# Fitting a minibinder to the helices of a DUF4145 protein

A tryptophan, with its broad indole ring, lies on a helical face of the DUF4145 domain-containing protein from Enterobacteriaceae. That protein was the target for a 76-residue minibinder, altered in steps by a script, each time starting from the best design so far, the current lead. All structures and outcomes here were computed, and none was confirmed by experiment.

Target sequence: MDNLDHDLDVYFTIMKKYPDASDDIPGDLPELIYRHYVEYILGASSPSMIVMGCRSTLEAVCKDKTGSDGKLVNLINQMAETGVIPEALKQWAHTIRIFGNDAVHDSSKFFSHEEAMEIKNITRQLLEFIYSFPVRIERMRQSKK

Starting binder: MTEEEKQKIIEEIVEELVEELVEEEAIPSFSDIFGFPKNSKNGVSDFIAQLSSDEFQSFLNDVVDRFAERLEEESQ

The two are predicted to dock like this:
């Protein structure tokens, strides 16, 4: 037995054991984003790990949508400027960035379960706006032809 | 329709839906939970952030429906 097969078995066991713990997985996610969400958010074992996973997922989203490397604060602003996210939701993305940075760099910060779940909820909503919403719009436009 | 026009219409619809829904519930805001200042710019995001998964799906569908209505009005 090699370690890759064991790691995949743990991964699928977590998915099977907690399919409803996520309150749904956003539809239409690219493979990399889906793996971040499942592995680093749904699979996280602590509130701090959930928050860190949300930031990691957001970073992957920003790279996917902007095609750019750079500081996360700038990539989030670019997504709002180019219409990837509505301006009203930019604060969510910055909340994820800030609290994810605290989770990595502030050893005295302990997130409550409730705080982590709120960050997870806005991460899920953001993914749905970014990836699922455009698909719903396109389906609606095609059905009107 | 340009992407800028589409973005602006969608942002208007989101704001309209939130304004219609906000009067129905008094629940703790996302800003209160995380200690952010309350202002008009945070009100929309605060409301949306507190929706359950099912409520958010319904909200997205409502945005799509209103966008479709705007497109039909322009084609008449």
């Amino acid at each position: 037995m090699d370690n890759l097969d064991h790691d995949l078995d743990v991964y699928f066991t977590i998915m099977k054991k907690y399919p409803d713990a996520s309150d749904d997985i956003p539809g239409d996610l690219p493979e990399l984003i889906y793996r971040h969400y499942v592995e680093y958010i749904l699979g996280a074992s602590s509130p701090s790990m959930i928050v860190m996973g949300c930031r990691s997922t957001l970073e992957a989203v920003c790279k996917d949508k902007t095609g750019s490397d750079g500081k996360l604060v700038n990539l989030i602003n670019q997504m709002a400027e180019t219409g990837v996210i509505p301006e009203a939701l930019k604060q969510w993305a910055h909340t994820i960035r800030i609290f994810g940075n605290d989770a990595v760099h502030d050893s005295s910060k302990f997130f409550s379960h409730e705080e982590a779940m709120e960050i997870k909820n806005i991460t899920r909503q953001l993914l749905e706006f970014i990836y699922s919403f455009p698909v719903r719009i396109e389906r609606m436009r095609q059905s009107k032809k | 329709m340009t992407e800028e026009e589409k973005q602006k219409i969608i942002e208007e619809i989101v704001e309209e839906l939130v304004e219609e829904l906000v009067e129905e519930e008094a629940i703790p805001s996302f800003s209160d939970i995380f200690g952010f200042p309350k202002n008009s710019k945070n009100g929309v995001s605060d409301f949306i952030a507190q929706l359950s998964s099912d409520e958010f799906q319904s909200f997205l569908n409502d945005v799509v429906d209103r966008f479709a209505e705007r497109l039909e009005e322009e084609s008449q």

In the starting model, the binder made contact through helix 5. Its Phe56 lay against target Trp92 and Phe129, Leu60 against Phe129 and Phe133, and later nonpolar residues reached Ile137 and Met140. Binder Glu72 formed a salt bridge with target Lys144. Every change below was made in the binder, and residues numbered above 76 always belong to the target.

## Helix 1 and the target loop around Pro86

The first step changed Gln7 to Met and Glu11 to Tyr, and the variant outperformed the starting design in predicted binding. Neither original residue had a steady contact. Met7 now rested on target Pro134, while Tyr11 covered the loop from Gly83 to Pro86 and hydrogen-bonded to the Val84 backbone. Recruiting helix 1 probably helped, although the whole pose also shifted. Both changes were kept.

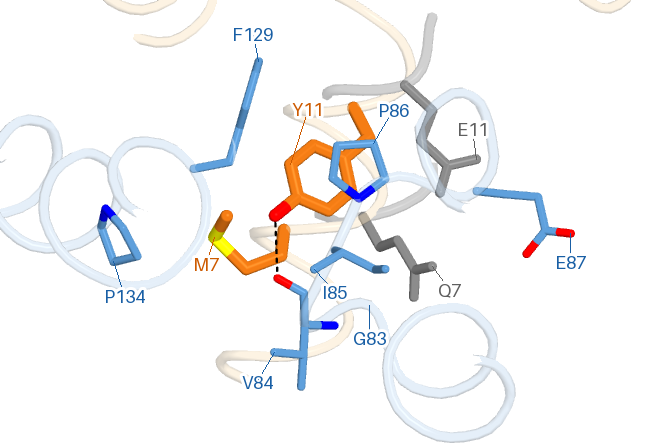
Glu11 to Tyr and Gln7 to Met, with old side chains gray, new ones orange, and target residues, including Val84, Pro86 and Pro134, blue. Dashes in these pictures mark polar contacts in a single prediction; the description keeps to bonds found in a majority of the models.

With Glu4 to Lys, Tyr11 to Glu, Ile48 to Leu and Val64 to Ala, predicted binding appeared enhanced, and all four were carried forward. The restored Glu11 hydrogen-bonded to the backbone of target Glu87, and Met7 moved from Pro134 onto Gly83, Ile85 and Pro86, where the tyrosine had been. Lys4 only grazed the target, Leu48 kept Trp92 but lost Phe129, and Ala64 kept Arg136 and Ile137 but lost Phe133 and Met140. Flexible methionine may have suited the loop, but no single change could be credited.

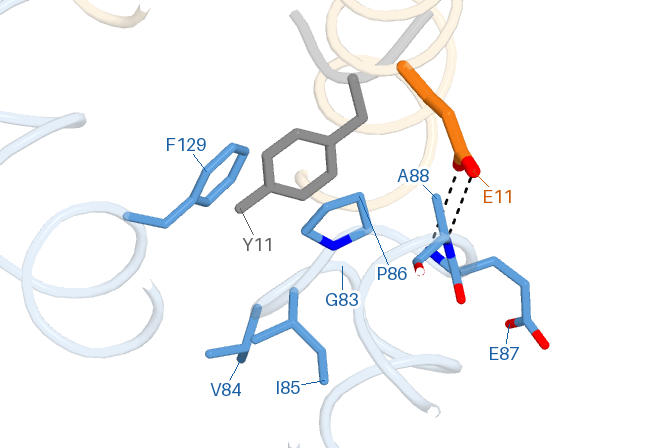
Tyr11 to Glu beside the target stretch from Gly83 to Ala88.

## Around target Trp92 and Phe129

With Phe34 to Asn and Gln57 to Trp in place, the binder was predicted to bind worse. Trp57 added target Glu128 and Ser132 to the existing Arg136 contact. However, Asn34 held none of the phenylalanine's contacts with Phe99, Glu115, Glu118 and Ile119, and binder Phe30 also lost its packing. These losses may have outweighed the new surface, and the pair was discarded.

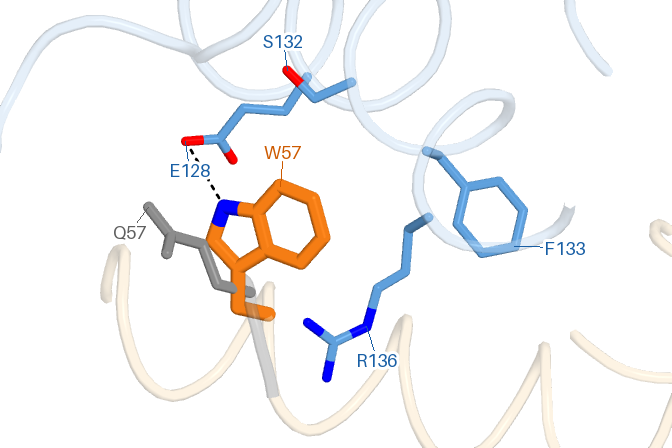
Gln57 to Trp near target Glu128, Ser132 and Arg136.

Relative to the current lead, Met7 to Phe and Ser45 to Leu made a poorer predicted binder. Phe7 stayed on the target loop but exchanged Ile85 for Val84. Leu45 touched Gln91 as well as Trp92, while binder Ala49 lost Trp92. Either bulkier side chain could have disturbed the fit, and neither was kept.

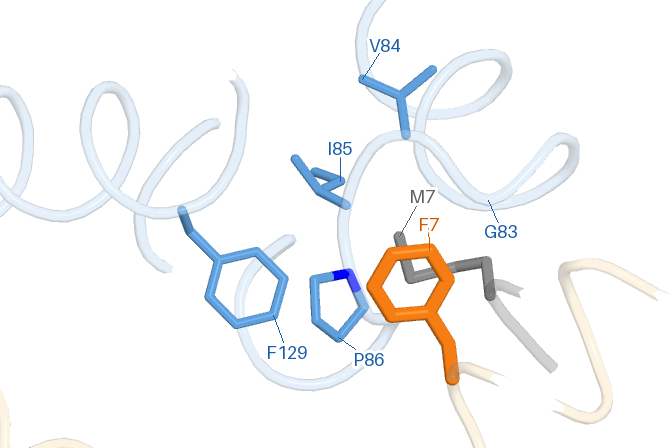
Met7 to Phe against target Gly83 to Pro86 and Phe129.

The variant with Val14 to Ile and Ser52 to Thr surpassed the current lead in modelled binding and replaced it. Valine had made no lasting contact, whereas isoleucine, one carbon larger, reached target Phe129. Position 52 had no steady partner in either form. The added nonpolar packing was a plausible cause, though binder Leu71 also gained target Arg141.

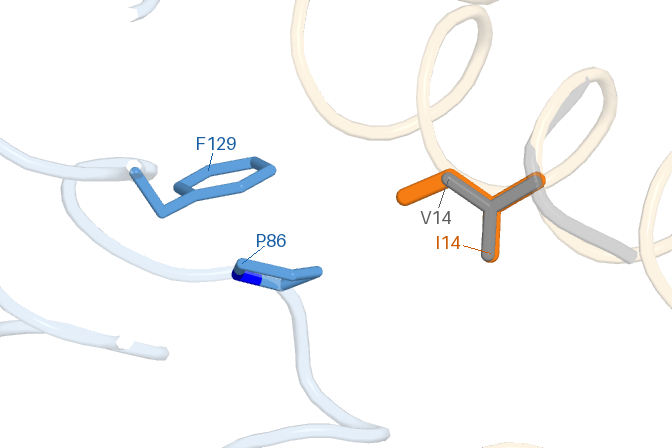
Val14 to Ile near target Pro86 and Phe129.

In the presence of Phe36 to Tyr and Leu60 to Tyr, predicted binding appeared greatly diminished, and the pair was dropped. Phe36 had lain against target Gln91 and Thr95, and Leu60 against Glu128, Phe129 and Phe133. The variant could not be placed reliably, so its contacts were unknown. Burying a hydroxyl is costly, and a ring may also have been too large for the leucine's space.

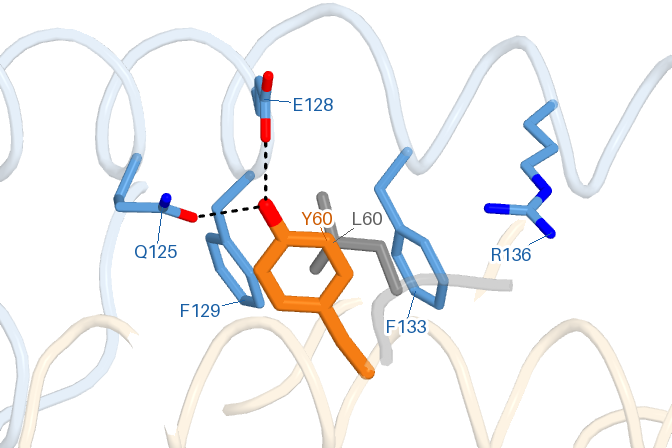
Leu60 to Tyr with target Glu128, Phe129 and Phe133.

Carrying Val44 to Arg and Leu60 to Met, the binder was expected to bind far worse, so the lead stood. Arg44 gave up valine's contact with target Ala88, and Met60 kept both phenylalanines but lost Glu128. Helix 5 also lost contacts with Arg136, Met140 and Lys144. A long, charged side chain may have been a poor partner for the small alanine, though methionine could also have loosened the helix.

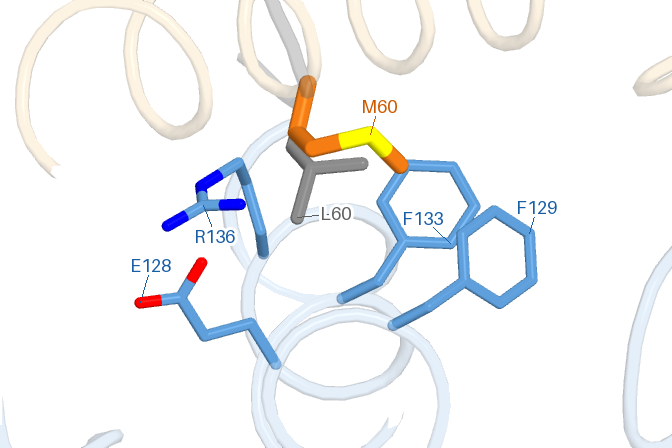
Leu60 to Met among target Glu128, Phe129, Phe133 and Arg136.

Ile33 to Leu and Ser45 to Ala gave a predicted binder about equivalent to the current lead, which was retained. Leu33 lost the contact with target Glu118. Ala45 only brushed Ala88, Leu89 and Trp92, where serine had made packing and a backbone hydrogen bond with Trp92. These particular contacts seemed to contribute little.

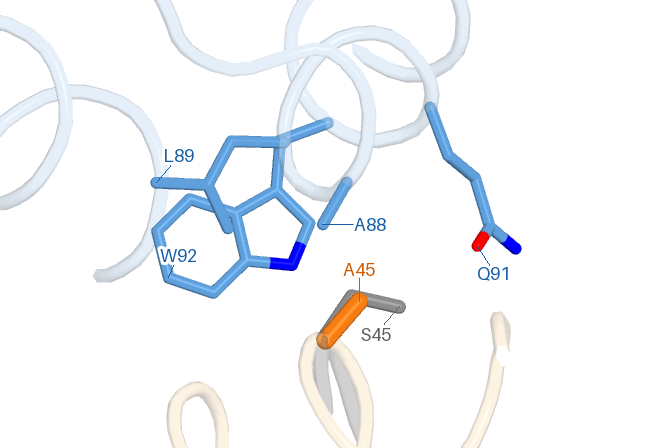
Ser45 to Ala near target Ala88, Leu89, Gln91 and Trp92.

The variant with Phe30 to Tyr and Gln57 to Lys outperformed the current lead in computed binding and was adopted. Tyr30 gave up the packing on target Trp92, Thr95 and Ile122, but binder Phe56 gained Trp92, and Ile10 replaced Ile14 on Phe129. Lys57 lay against Glu128, where glutamine had formed a hydrogen bond. Opposite charges may have helped, although no salt bridge was seen and the repacking could have mattered as much.

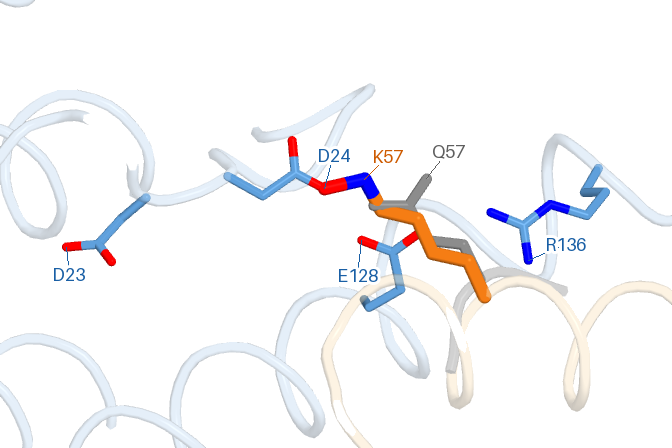
Gln57 to Lys with target Asp23, Asp24, Glu128 and Arg136.

## The rim near target Glu87 and the adjoining core

With Val44 to Asp and Asp46 to Asn, modelled binding appeared diminished, and neither change was kept. Asp44 lost target Ala88, while position 46 had no steady contact before or after. The pose shifted, taking binder Met7 and Ile10 off Phe129. Both charges had now been tried at position 44 and both lost Ala88, suggesting a preference for a nonpolar side chain.

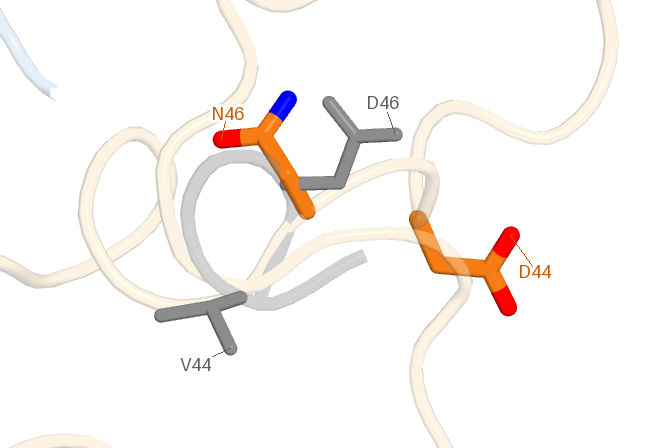
Val44 to Asp and Asp46 to Asn, with the old binder laid onto the new pose.

After Glu was substituted in two places, Lys4 to Glu and Met7 to Glu, together with Lys41 to Ser and Lys57 to Gln, the binder was predicted to bind far worse. No dependable pose emerged, and the set was discarded. Met7 had occupied a nonpolar patch between the target loop and Phe129, an unpromising place for a carboxylate. Lys4, Lys41 and Lys57 had lain near target Glu81, Glu87 and Glu128 respectively, so lost charge complementarity may have contributed.

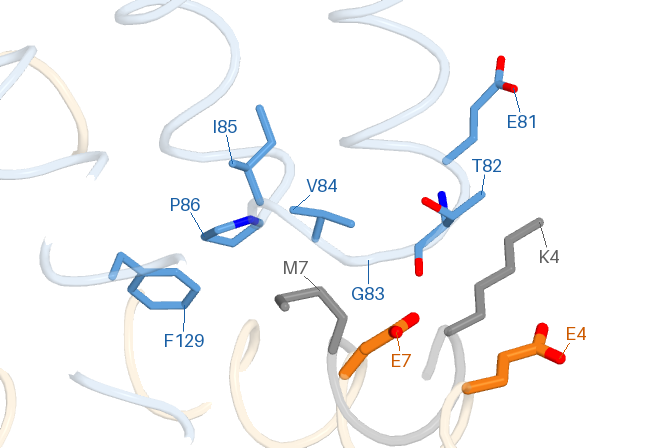
Met7 to Glu and Lys4 to Glu beside target Glu81 to Pro86 and Phe129.

Relative to the current lead, Glu3 to Arg and Glu11 to Asp made a poorer binder in the prediction and were set aside. Arg3 hydrogen-bonded to the backbone of target Thr82, which glutamate had scarcely reached. Asp11 preserved the Pro86 contact and the hydrogen bond to the Glu87 backbone. The contacts did not explain the decline.

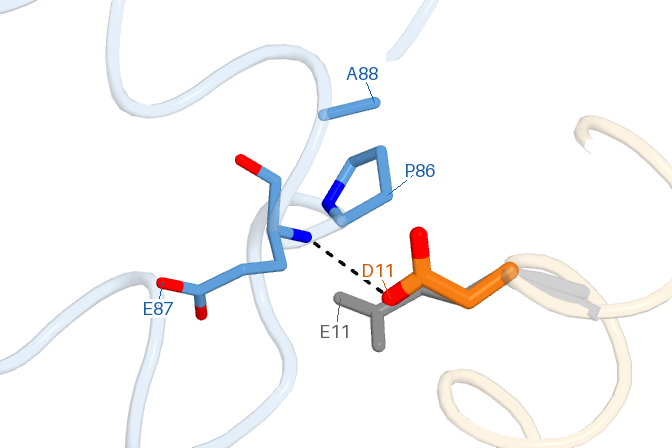
Glu11 to Asp near target Pro86, Glu87 and Ala88, with the old binder laid onto the new pose.

The variant combining Glu11 to Val, Lys41 to His, Leu51 to Ser and Phe56 to Ser fell far short of the current lead in predicted binding. It had no trustworthy pose and was dropped. In the lead, Glu11 and Lys41 had met target Glu87, the Leu51 backbone had bonded to Gln125, and Phe56 had spanned Trp92, Gln125 and Glu128. Valine has no side-chain hydrogen bonds and serine cannot fill a ring's volume, so several causes were possible.

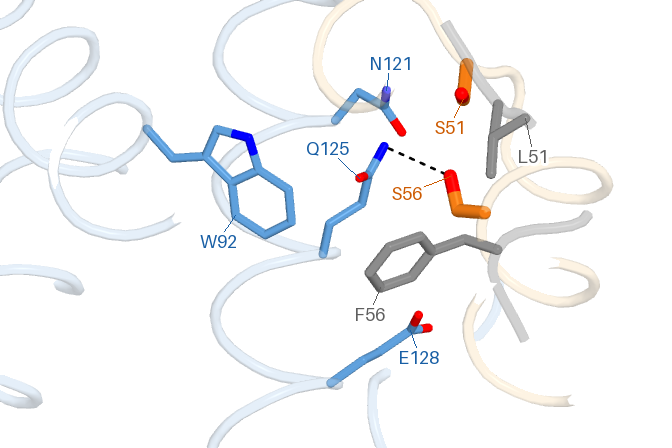
Phe56 to Ser and Leu51 to Ser with target Trp92, Asn121, Gln125 and Glu128.

In the presence of Phe56 to Thr and Asn61 to Gln, computed binding appeared sharply diminished, and the lead was unchanged. The pose was again uncertain. Asn61 had hydrogen-bonded to target Arg136, a bond that a longer amide might have missed. Still, this second replacement of Phe56 by a small polar residue suggested that its ring mattered beside Trp92.

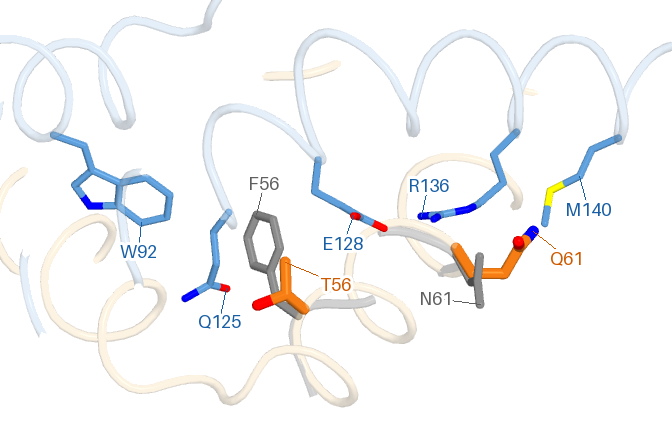
Phe56 to Thr and Asn61 to Gln near target Trp92, Gln125 and Arg136, with the variant laid onto the earlier pose.

With Met7 to Leu and Ser53 to Arg in place, the binder was expected to bind much worse, and both were rejected. Leu7 kept all of methionine's partners. Ser53 had only skimmed target Arg124, whereas Arg53 reached the target's Asp23 and Asp24 but brought its positive charge close to Arg124. Repulsion was a reasonable explanation, although a poorer fit of branched leucine could not be excluded.

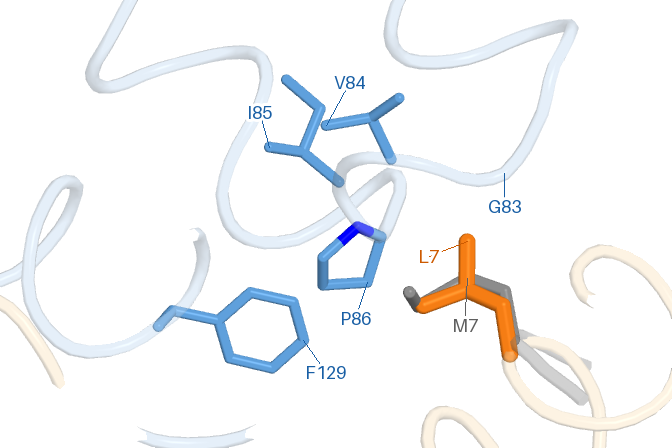
Met7 to Leu against target Gly83, Ile85, Pro86 and Phe129.

## Helices 1 and 5, out to target Arg141

Compared with the current lead, Met7 to Trp, Lys41 to Arg, Leu60 to Phe and Leu71 to Asn made a far poorer predicted binder. It could not be positioned with confidence and was discarded. Met7 and Leu60 had both touched target Phe129, so larger rings may have crowded that region. The contacts of Lys41 with Glu87 and Leu71 with Arg141 were also at risk.

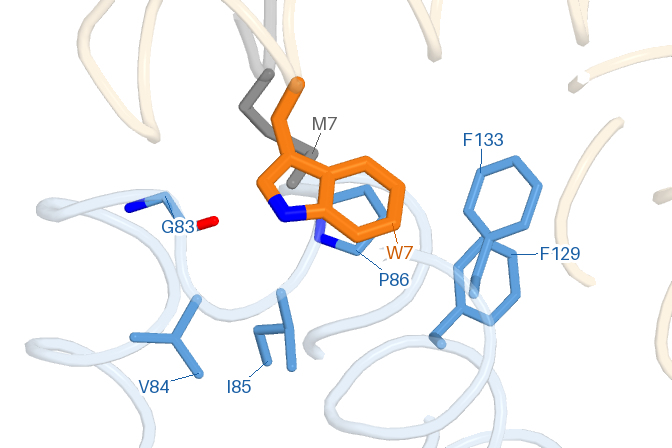
Met7 to Trp with target Gly83 to Pro86, Phe129 and Phe133.

The variant with Glu15 to Phe and Ser75 to Glu outperformed the current lead in predicted binding and took its place. Neither original residue had held a steady contact. Phe15 settled on target Ala88, and Glu75 formed a salt bridge with Arg141. Binder Glu11 also gained a hydrogen bond to the Ala88 backbone, and Ala64 gained Phe133 and Arg136. Each change matched the chemistry of its partner, so either or both may have helped.

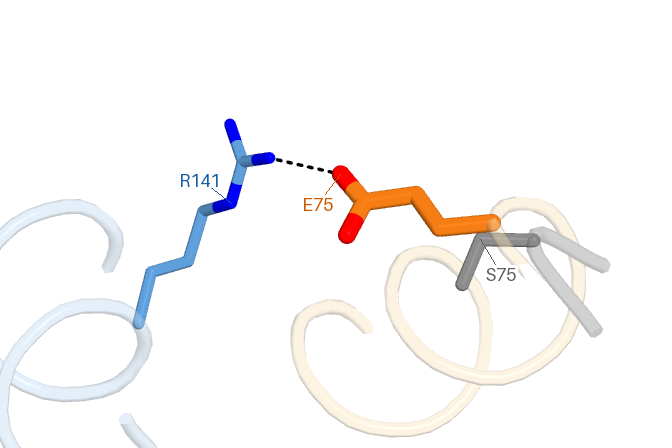
Ser75 to Glu beside target Arg141.

## The whole interface

This last variant was the best overall, with a confidently modelled interface and far better predicted binding than the start. It carried Lys4, Met7, Ile14, Phe15, Tyr30, Leu48, Thr52, Lys57, Ala64 and Glu75.

Final binder: MTEKEKMKIIEEIIFELVEELVEEEAIPSYSDIFGFPKNSKNGVSDFLAQLTSDEFKSFLNDVADRFAERLEEEEQ

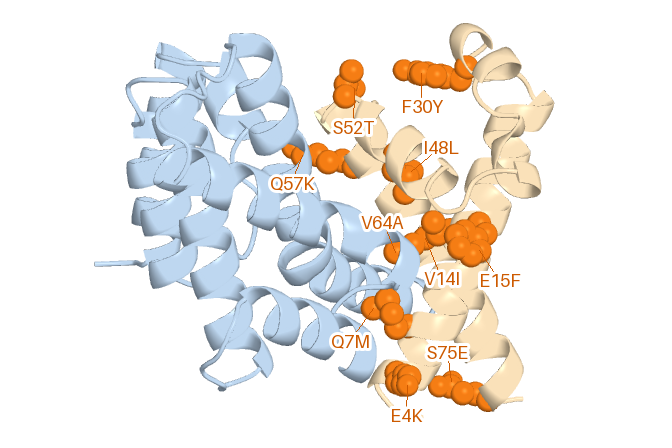
The final complex, with the target pale blue, the binder pale orange, and side chains that differ from the start as orange spheres.

Because changes always came in groups, preferences at single positions remained inferences. The predictions favored a nonpolar core: aromatic Phe56, with Leu48 and Ala49, against target Trp92, and aliphatic Ile10 and Leu60 against Phe129 and Phe133. On the target loop they favored flexible Met7, with Glu11 bonding to the nearby backbone and Phe15 covering Ala88. Around the core they favored complementary charge, with Lys57 near target Glu128, Glu75 at Arg141, and Asp65 and Glu69 at Lys144.

The predictions disfavored designs with small polar residues at binder position 56, rings or methionine at 60, any tested replacement for Met7, a charge at 44, or arginine at 53 beside target Arg124. Overall, they favored a closely fitted nonpolar core, extended by side chains that matched the chemistry at its edges.